Reading an antibody interface with a HEAT repeat protein

The starting design is an antibody Fv that sits against the helices and C-terminal end of its target, a HEAT repeat domain-containing protein from a Clostridiaceae bacterium.

Target: MFAVTVQKVEKWAQKKKINKLISKGLSSDNKEVRIAAISALGKCGDESAMHQLIGLLRDPDADIRCAVVEALGTMANPRSLEFVKQAMNNESDEKVREKAKWAVNQIREKIAKIEKE

Starting design: VH: EVQLQESGPSLVKPSQTLSLTCSVTGDFVTSQAWSWIRKFPGNKLEYMGYIRRSGGTYYHPSLKSRISITRDTSKNQHYLQLSSVTTEDTATYYCANRGLDYWGEGTLVTVSA VL: DIVLTQSPATLSVTPGDSVSLSCRASQSIYDFLHWYQQKSHESPRLLIKYADERLSGIPSRFSGSGSGTDFTLSINSVETEDFGMYFCQQREGDPQTFGGGTKLEIK

Here is the predicted structure of the unmutated complex.
């Protein structure tokens, strides 16, 4: 009855309710809800969201790891680079490894842009 | 390919202002951030500061009261000014981009009476 | 300021030796650690950016590793052209700072 839904996560994302995305979305037992929360956090750019996502880079579920590297690549915070590189190098799942490679490149592009500003 | 060249005096007297020019070819001076670095006798490198693409600047705190980095878009150059120099400012001065993957050849500036 | 301590100050080797140069940061700089080579009468040359990313044109015998506070530049089978100064530099904190350098010299 009080299960978090993907629809509720999407409303929290729209209203930028970052604390609810973390406390209720990421902690959900429902995989689809967790992935929706991960995606929403990737778009927000908040430093606390980055730290939460980094903590999920070693999740046992490959679909979760894939969503996390994608979210970190979307966020492109330069401080996440070392962690995404480490995840890429240690990753056994080909889909996750390819997404991690994309994320590393997104972060590197962001760093290059900042260095030119 | 970006090329950078420093120019200016090689000898400056104490209390004067050191003024150096960096000429940029292969890119516009407004298209990225540009840095000044100096190397003291004894191989100590110091990052002096940079000018952003927006024109905003960053200066090393120990130099903040004496340093100015500016640019001139019409000449495609950026500049270093360091006021009130002492013999401790004797160094080889380099201009570079902010990423430090392009460096000028460097110019030795001696501060002496 | 973030202090970078390079060790050893001087490293004397014979061509063909493999060597490791150390750079230690006074606080975490993530992987924002860069390595430069400077030969006599030349400008510094960027070798490695972000701890382990070798620039195009840099020989594969150069490699970087580490993150956080402890970083290493490795040269596998030193060649005669490799002798000179090596500096590390951090860009995490302002002011950006350089290490004191390691001189790689022929034994």

All structures and outcomes here come from computational predictions, not measurements. Antibody residues are marked heavy or light, and unmarked residues are the target's. Numbering is sequential along each chain.

The heavy chain holds the target's last residues, E115 to E117. Light CDR-L1 lies along the helix running from P78 to K85, while CDR-L2 reaches K85, R108 and I111. In CDR-L3, light R91 forms a salt bridge with E115, and light E92 with R79.

1. Heavy S31 in CDR-H1 only grazes K116, as heavy G99 in CDR-H3 does E115. Is heavy S31->K/G99->A harmful or helpful to the complex? Prediction: Helpful, and both substitutions enter the working design. The new residues remain marginal to the interface, though light D52 gains a salt bridge with R108. The local contacts do not explain the gain, and neither substitution can be credited alone.

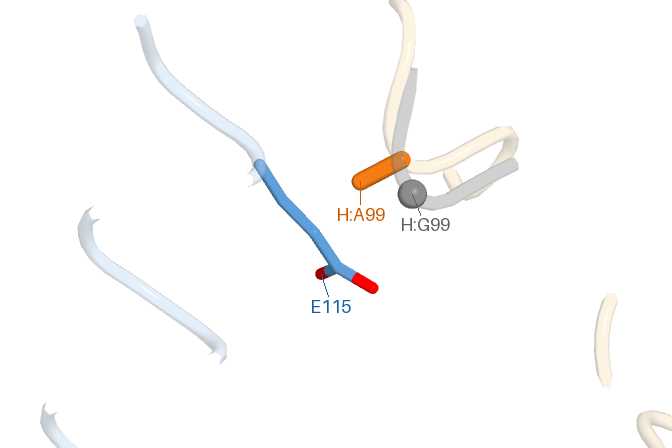
Heavy G99->A near E115, with the old side chain gray, the new one orange and the target's residues blue. The close-ups each come from a single predicted structure, whose polar contacts are dashed; the text follows the consensus of the predictions, so the two can differ.

2. Heavy A33 now brushes E115, K116 and E117, and light F32 rests against P78 and R79. In what direction, if any, would heavy A33->P/light F32->L move binding? Prediction: Upward, and both are kept. Proline packs against those same terminal residues, while leucine retains P78. Light D31 gains a backbone hydrogen bond to E82. Light Y50 settles on L81 but loses its hydrogen bond to E115, and light D52 releases R108. Proline's rigid ring may fit the target's end better, though its share cannot be separated from leucine's.

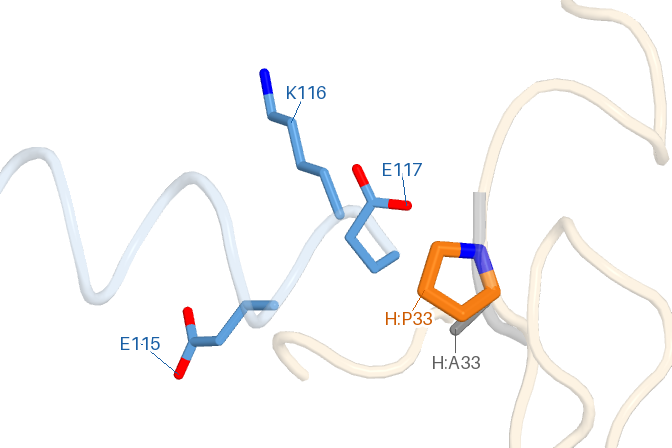
Heavy A33->P beside E115, K116 and E117.

3. Light Y30 lies across R79, E82 and F83, and light E53 forms a salt bridge with R108. Is light Y30->L/E53->K the better binder? Prediction: No, far worse. Leucine reaches only E82, and lysine touches R108 without the bridge. A smaller packing surface and a reversed charge could both contribute, despite new polar contacts elsewhere.

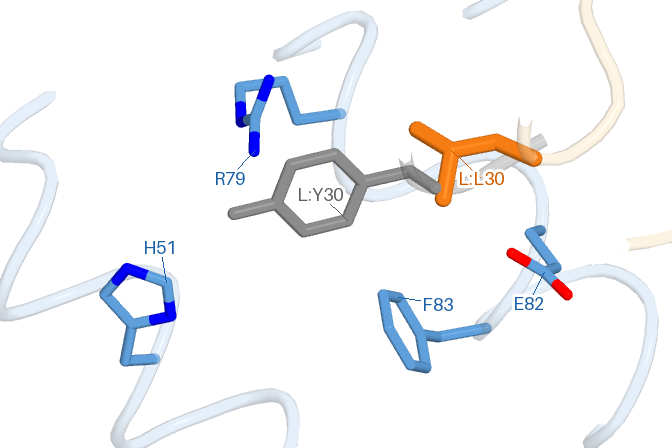
Light Y30->L with H51, R79, E82 and F83.

4. Light L32 contacts P78, and light D52 pairs with K85. Which binds more tightly, light L32->M/D52->P or the working design? Prediction: The working design, by a wide margin. The variant cannot be placed reliably, so its contacts are unknown. Proline removes a negative charge and could distort CDR-L2, but methionine may also be responsible.

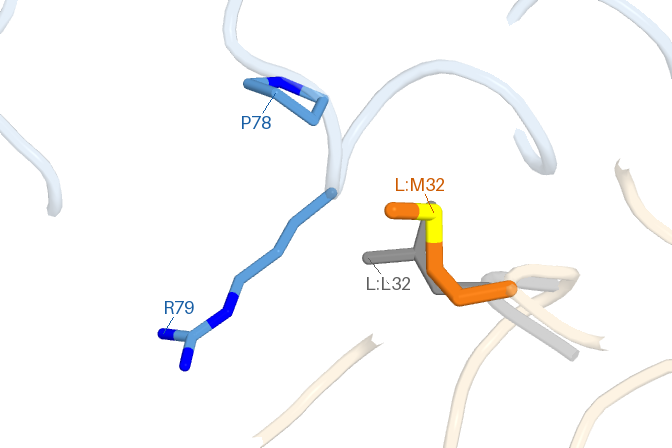
Light L32->M with P78 and R79.

5. Light Y30 still covers R79, E82 and F83. Should light Y30->N be avoided? Prediction: Yes, binding drops sharply. No dependable arrangement of the complex emerges. Small, polar asparagine probably cannot replace the broad surface of an aromatic ring.

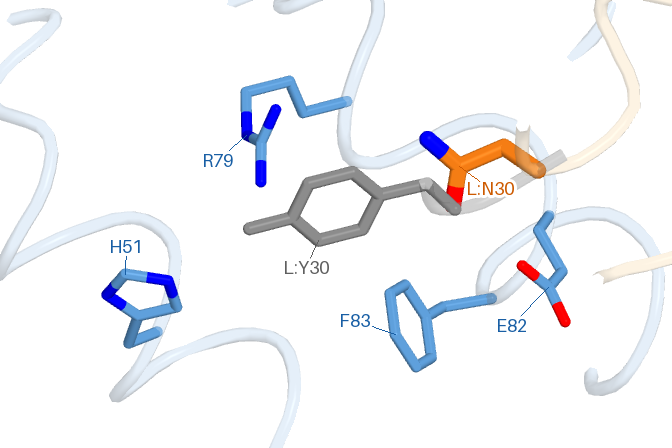
Light Y30->N with H51, R79, E82 and F83.

6. Light L32 sits against P78. Is light L32->Y harmful or helpful? Prediction: Very harmful. Tyrosine packs against P78 and R79 and hydrogen bonds to their backbone. Polar contacts also appear elsewhere, while light Y50 leaves L81. The larger ring may shift the light chain out of its best fit, a cost that added hydrogen bonds need not repay.

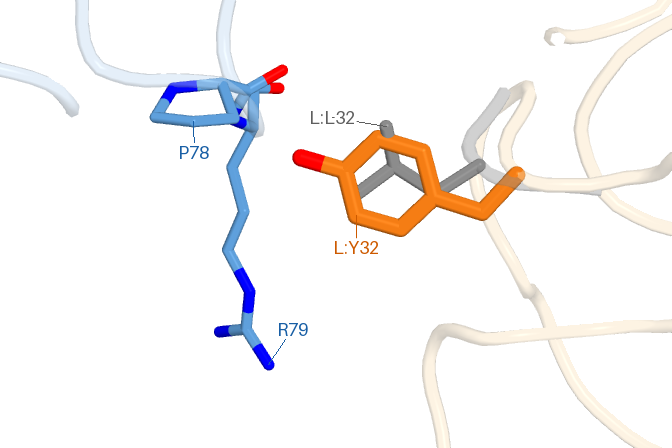
Light L32->Y beside P78 and R79.

7. Light D31 touches L81, hydrogen bonds with E82 and forms a salt bridge with K85. Which way, if any, would light D31->G move binding? Prediction: Upward, so glycine is carried forward. Only the backbone hydrogen bond to E82 remains here, and packing is lost between light Y30 and E82 and between light E53 and R108. Removing an acidic side chain beside acidic E82 may relieve enough repulsion or crowding to outweigh the lost bridge.

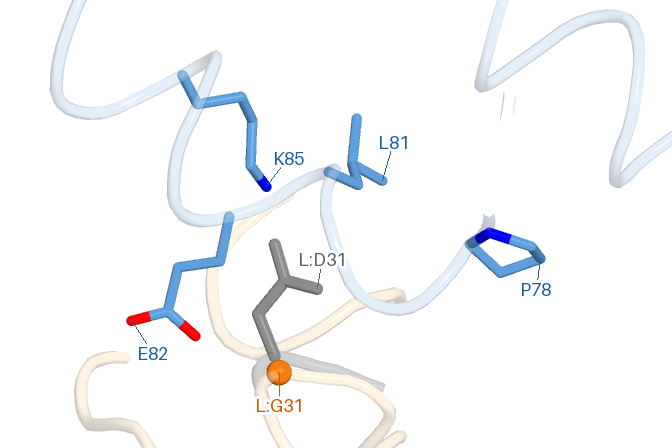
Light D31->G with P78, L81, E82 and K85.

8. Heavy P33 nestles against E115, K116 and E117. Is heavy P33->N the better binder? Prediction: No, worse. Asparagine touches K116 and hydrogen bonds to the backbone of E115 and E117, but heavy R53 loses its backbone hydrogen bond with E117. The new bonds may draw the target's end into a less favorable position.

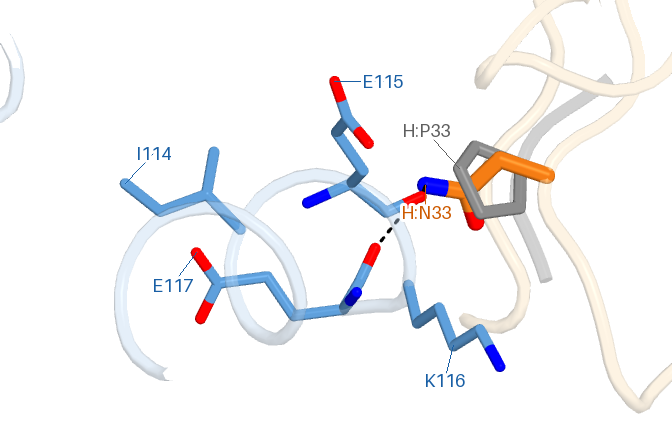
Heavy P33->N with I114 through E117.

9. Heavy P33 keeps its place against the target's end. Which binds more tightly, heavy P33->F or the working design? Prediction: The working design, by far. Phenylalanine contacts only E117. Heavy R53 again loses its backbone bond, light Y50 exchanges its bond to K85 for one to E115, and light D52 approaches the like-charged E82. The bulky ring seems to disturb how both chains sit.

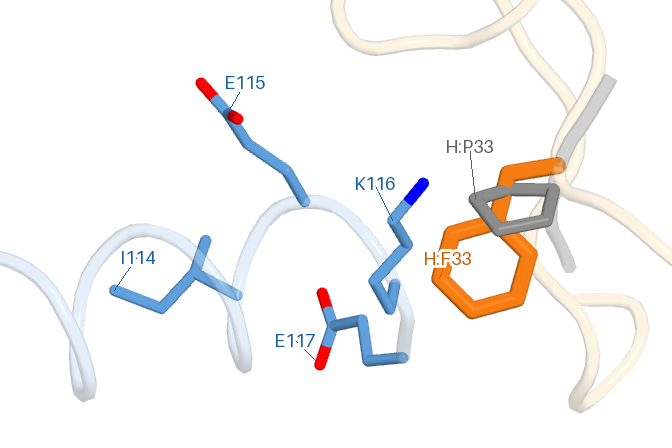
Heavy P33->F with I114 through E117.

10. Light E92 forms a salt bridge with R79. Should light E92->F be avoided? Prediction: Yes, binding drops. Phenylalanine lies against R79, and light L32 loses touch with P78. Nonpolar contact appears to be a poor replacement for charge pairing here.

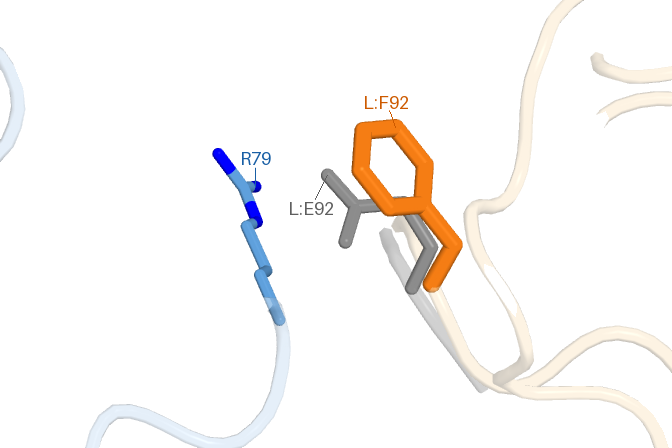
Light E92->F beside R79.

11. Heavy R52 in CDR-H2 leans on E117, and light E53 bridges to K85 and R108. Is heavy R52->D/light E53->R harmful or helpful? Prediction: Very harmful. The modelled complex is too uncertain to read contacts from. Each reversal would put like charges together, so either or both could explain the loss.

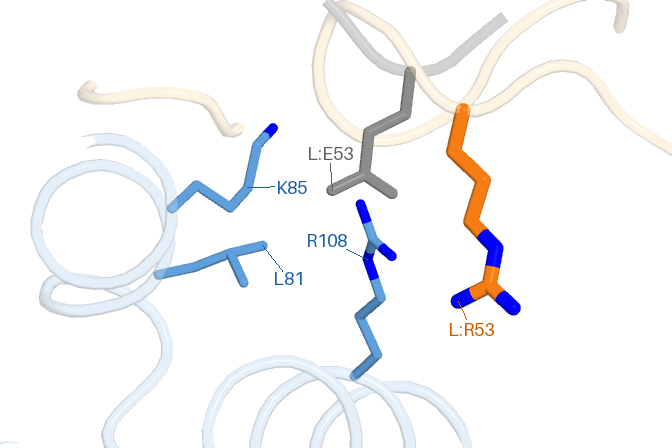
Light E53->R with L81, K85 and R108.

12. Light E92 remains paired with R79. In what direction, if any, would light E92->D move binding? Prediction: Upward, and aspartate joins the working design. The salt bridge persists. A shorter acid may hold it with better geometry or less flexibility, though the contacts show no difference.

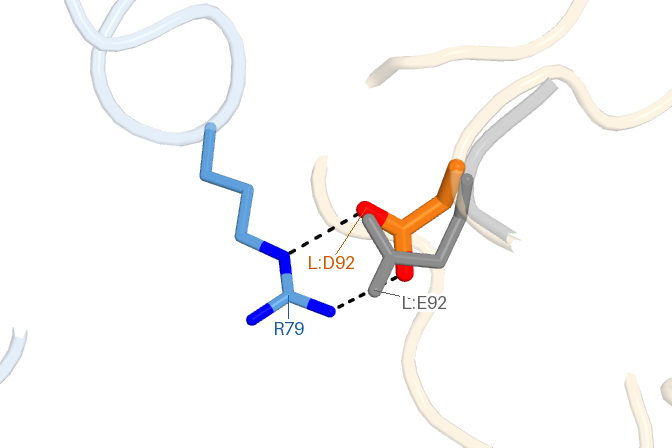
Light E92->D beside R79.

13. Heavy P33 packs along E115 to E117. Is heavy P33->R the better binder? Prediction: No, comparable, so proline stays. Arginine contacts E115 and E117, makes a backbone bond with K116, and hydrogen bonds to the backbone of I114 as heavy R98 lets go of it. Size alone is evidently not the limit here: flexible arginine may fit because it spares the bond between heavy R53 and E117.

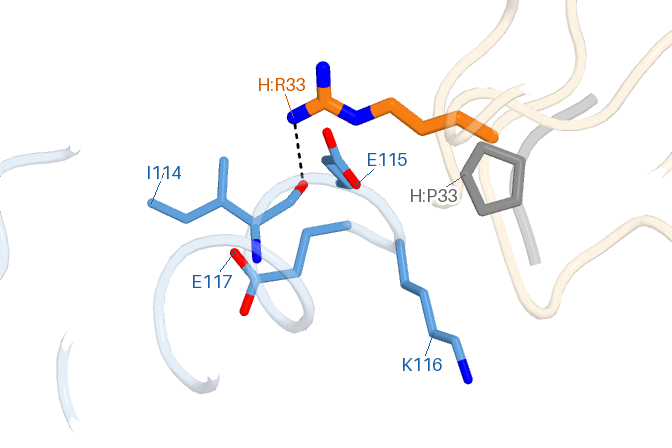
Heavy P33->R with I114 through E117.

14. Heavy R52 rests on E117. Which binds more tightly, heavy R52->K or the working design? Prediction: Neither; they look equivalent, and arginine stays. Lysine makes the same contact, suggesting that either long, positive side chain suits the target's acidic end.

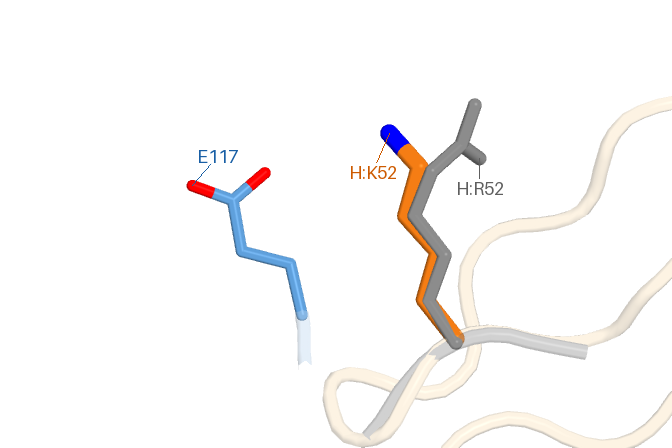
Heavy R52->K beside E117.

15. Light L32 now touches both P78 and R79, while light E53 pairs with K85 and R108. Should light L32->A/E53->K be avoided? Prediction: Yes, binding drops. Alanine makes no lasting contact, and lysine brings a positive charge near R108. Both plausibly hurt, and a new salt bridge from light K49 to E115 does not compensate.

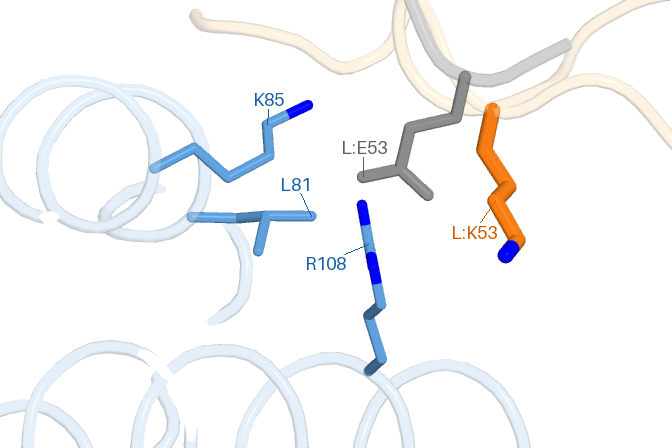
Light E53->K with L81, K85 and R108.

16. Heavy Q32 in CDR-H1 now only skims K116. Is heavy Q32->E harmful or helpful? Prediction: Neither; it is roughly neutral, and glutamine stays. Glutamate packs against K116 and forms a salt bridge, whose benefit may be cancelled by the cost of stripping water from both charges.

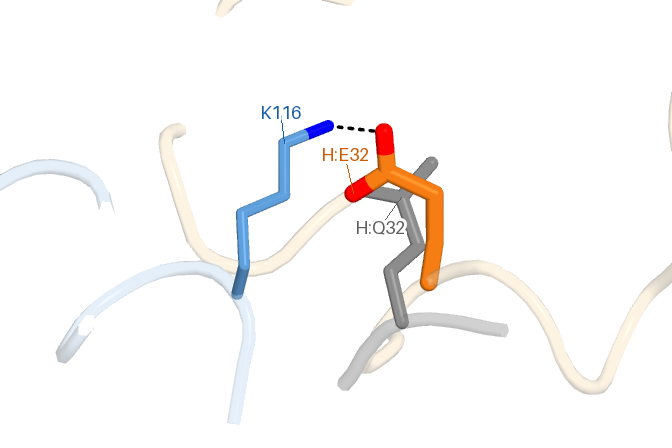
Heavy Q32->E beside K116.

17. Light G31 hydrogen bonds to E82 through its backbone. Which way, if any, would light G31->Y move binding? Prediction: Steeply downward. Tyrosine presses against L81, E82 and K85, while light L32 loses R79 and light Y50 loses its backbone bond to K85. The ring probably props the loop away from the helix, consistent with glycine also outperforming aspartate.

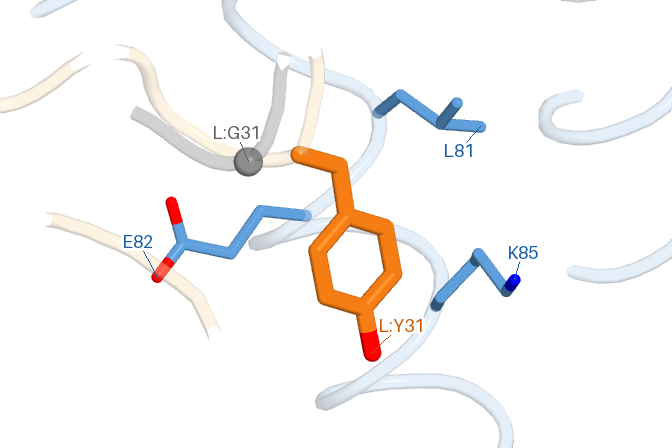
Light G31->Y with L81, E82 and K85.

The best design overall is the working design from step 12, carrying heavy S31->K/A33->P/G99->A and light D31->G/F32->L/E92->D. It is predicted to bind far better than the start, and its interface is modelled with confidence.

Final design: VH: EVQLQESGPSLVKPSQTLSLTCSVTGDFVTKQPWSWIRKFPGNKLEYMGYIRRSGGTYYHPSLKSRISITRDTSKNQHYLQLSSVTTEDTATYYCANRALDYWGEGTLVTVSA VL: DIVLTQSPATLSVTPGDSVSLSCRASQSIYGLLHWYQQKSHESPRLLIKYADERLSGIPSRFSGSGSGTDFTLSINSVETEDFGMYFCQQRDGDPQTFGGGTKLEIK

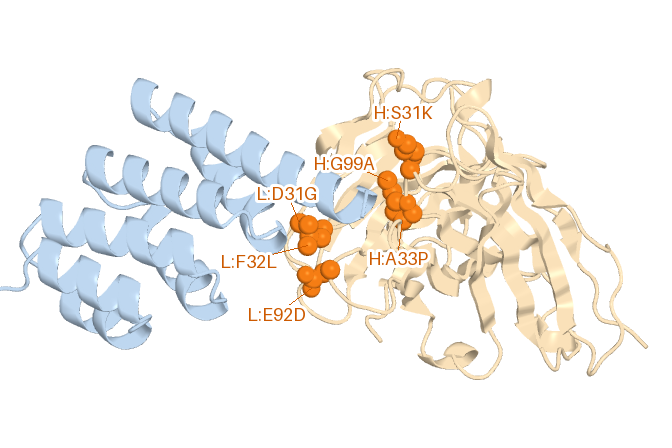
The whole final complex, with the target pale blue, the binder pale orange and side chains that differ from the start as orange spheres.

Along the helix from P78 to K85, the predictions favor a closely fitted CDR-L1: tyrosine at light 30 against R79, F83 and nearby H51, glycine at light 31, and medium-sized leucine at light 32. Light Y50 adds packing against L81 and I111. Around this patch they favor complementary charges, with a short acid at light 92 for R79, acids at light 52 and 53 for the K85 and R108 area, and light R91 opposite E115. The evidence for light 52 and 53 comes only from paired substitutions, and light Y50 and R91 are untested.

At the target's end, the predictions favor proline or arginine at heavy 33, arginine or lysine at heavy 52, and an intact backbone bond between heavy R53 and E117, with heavy R98 lying against E115. They argue against tyrosine at light 31 or 32, phenylalanine or asparagine at heavy 33, shrinking light Y30, and giving up the acids at light 52, 53 or 92.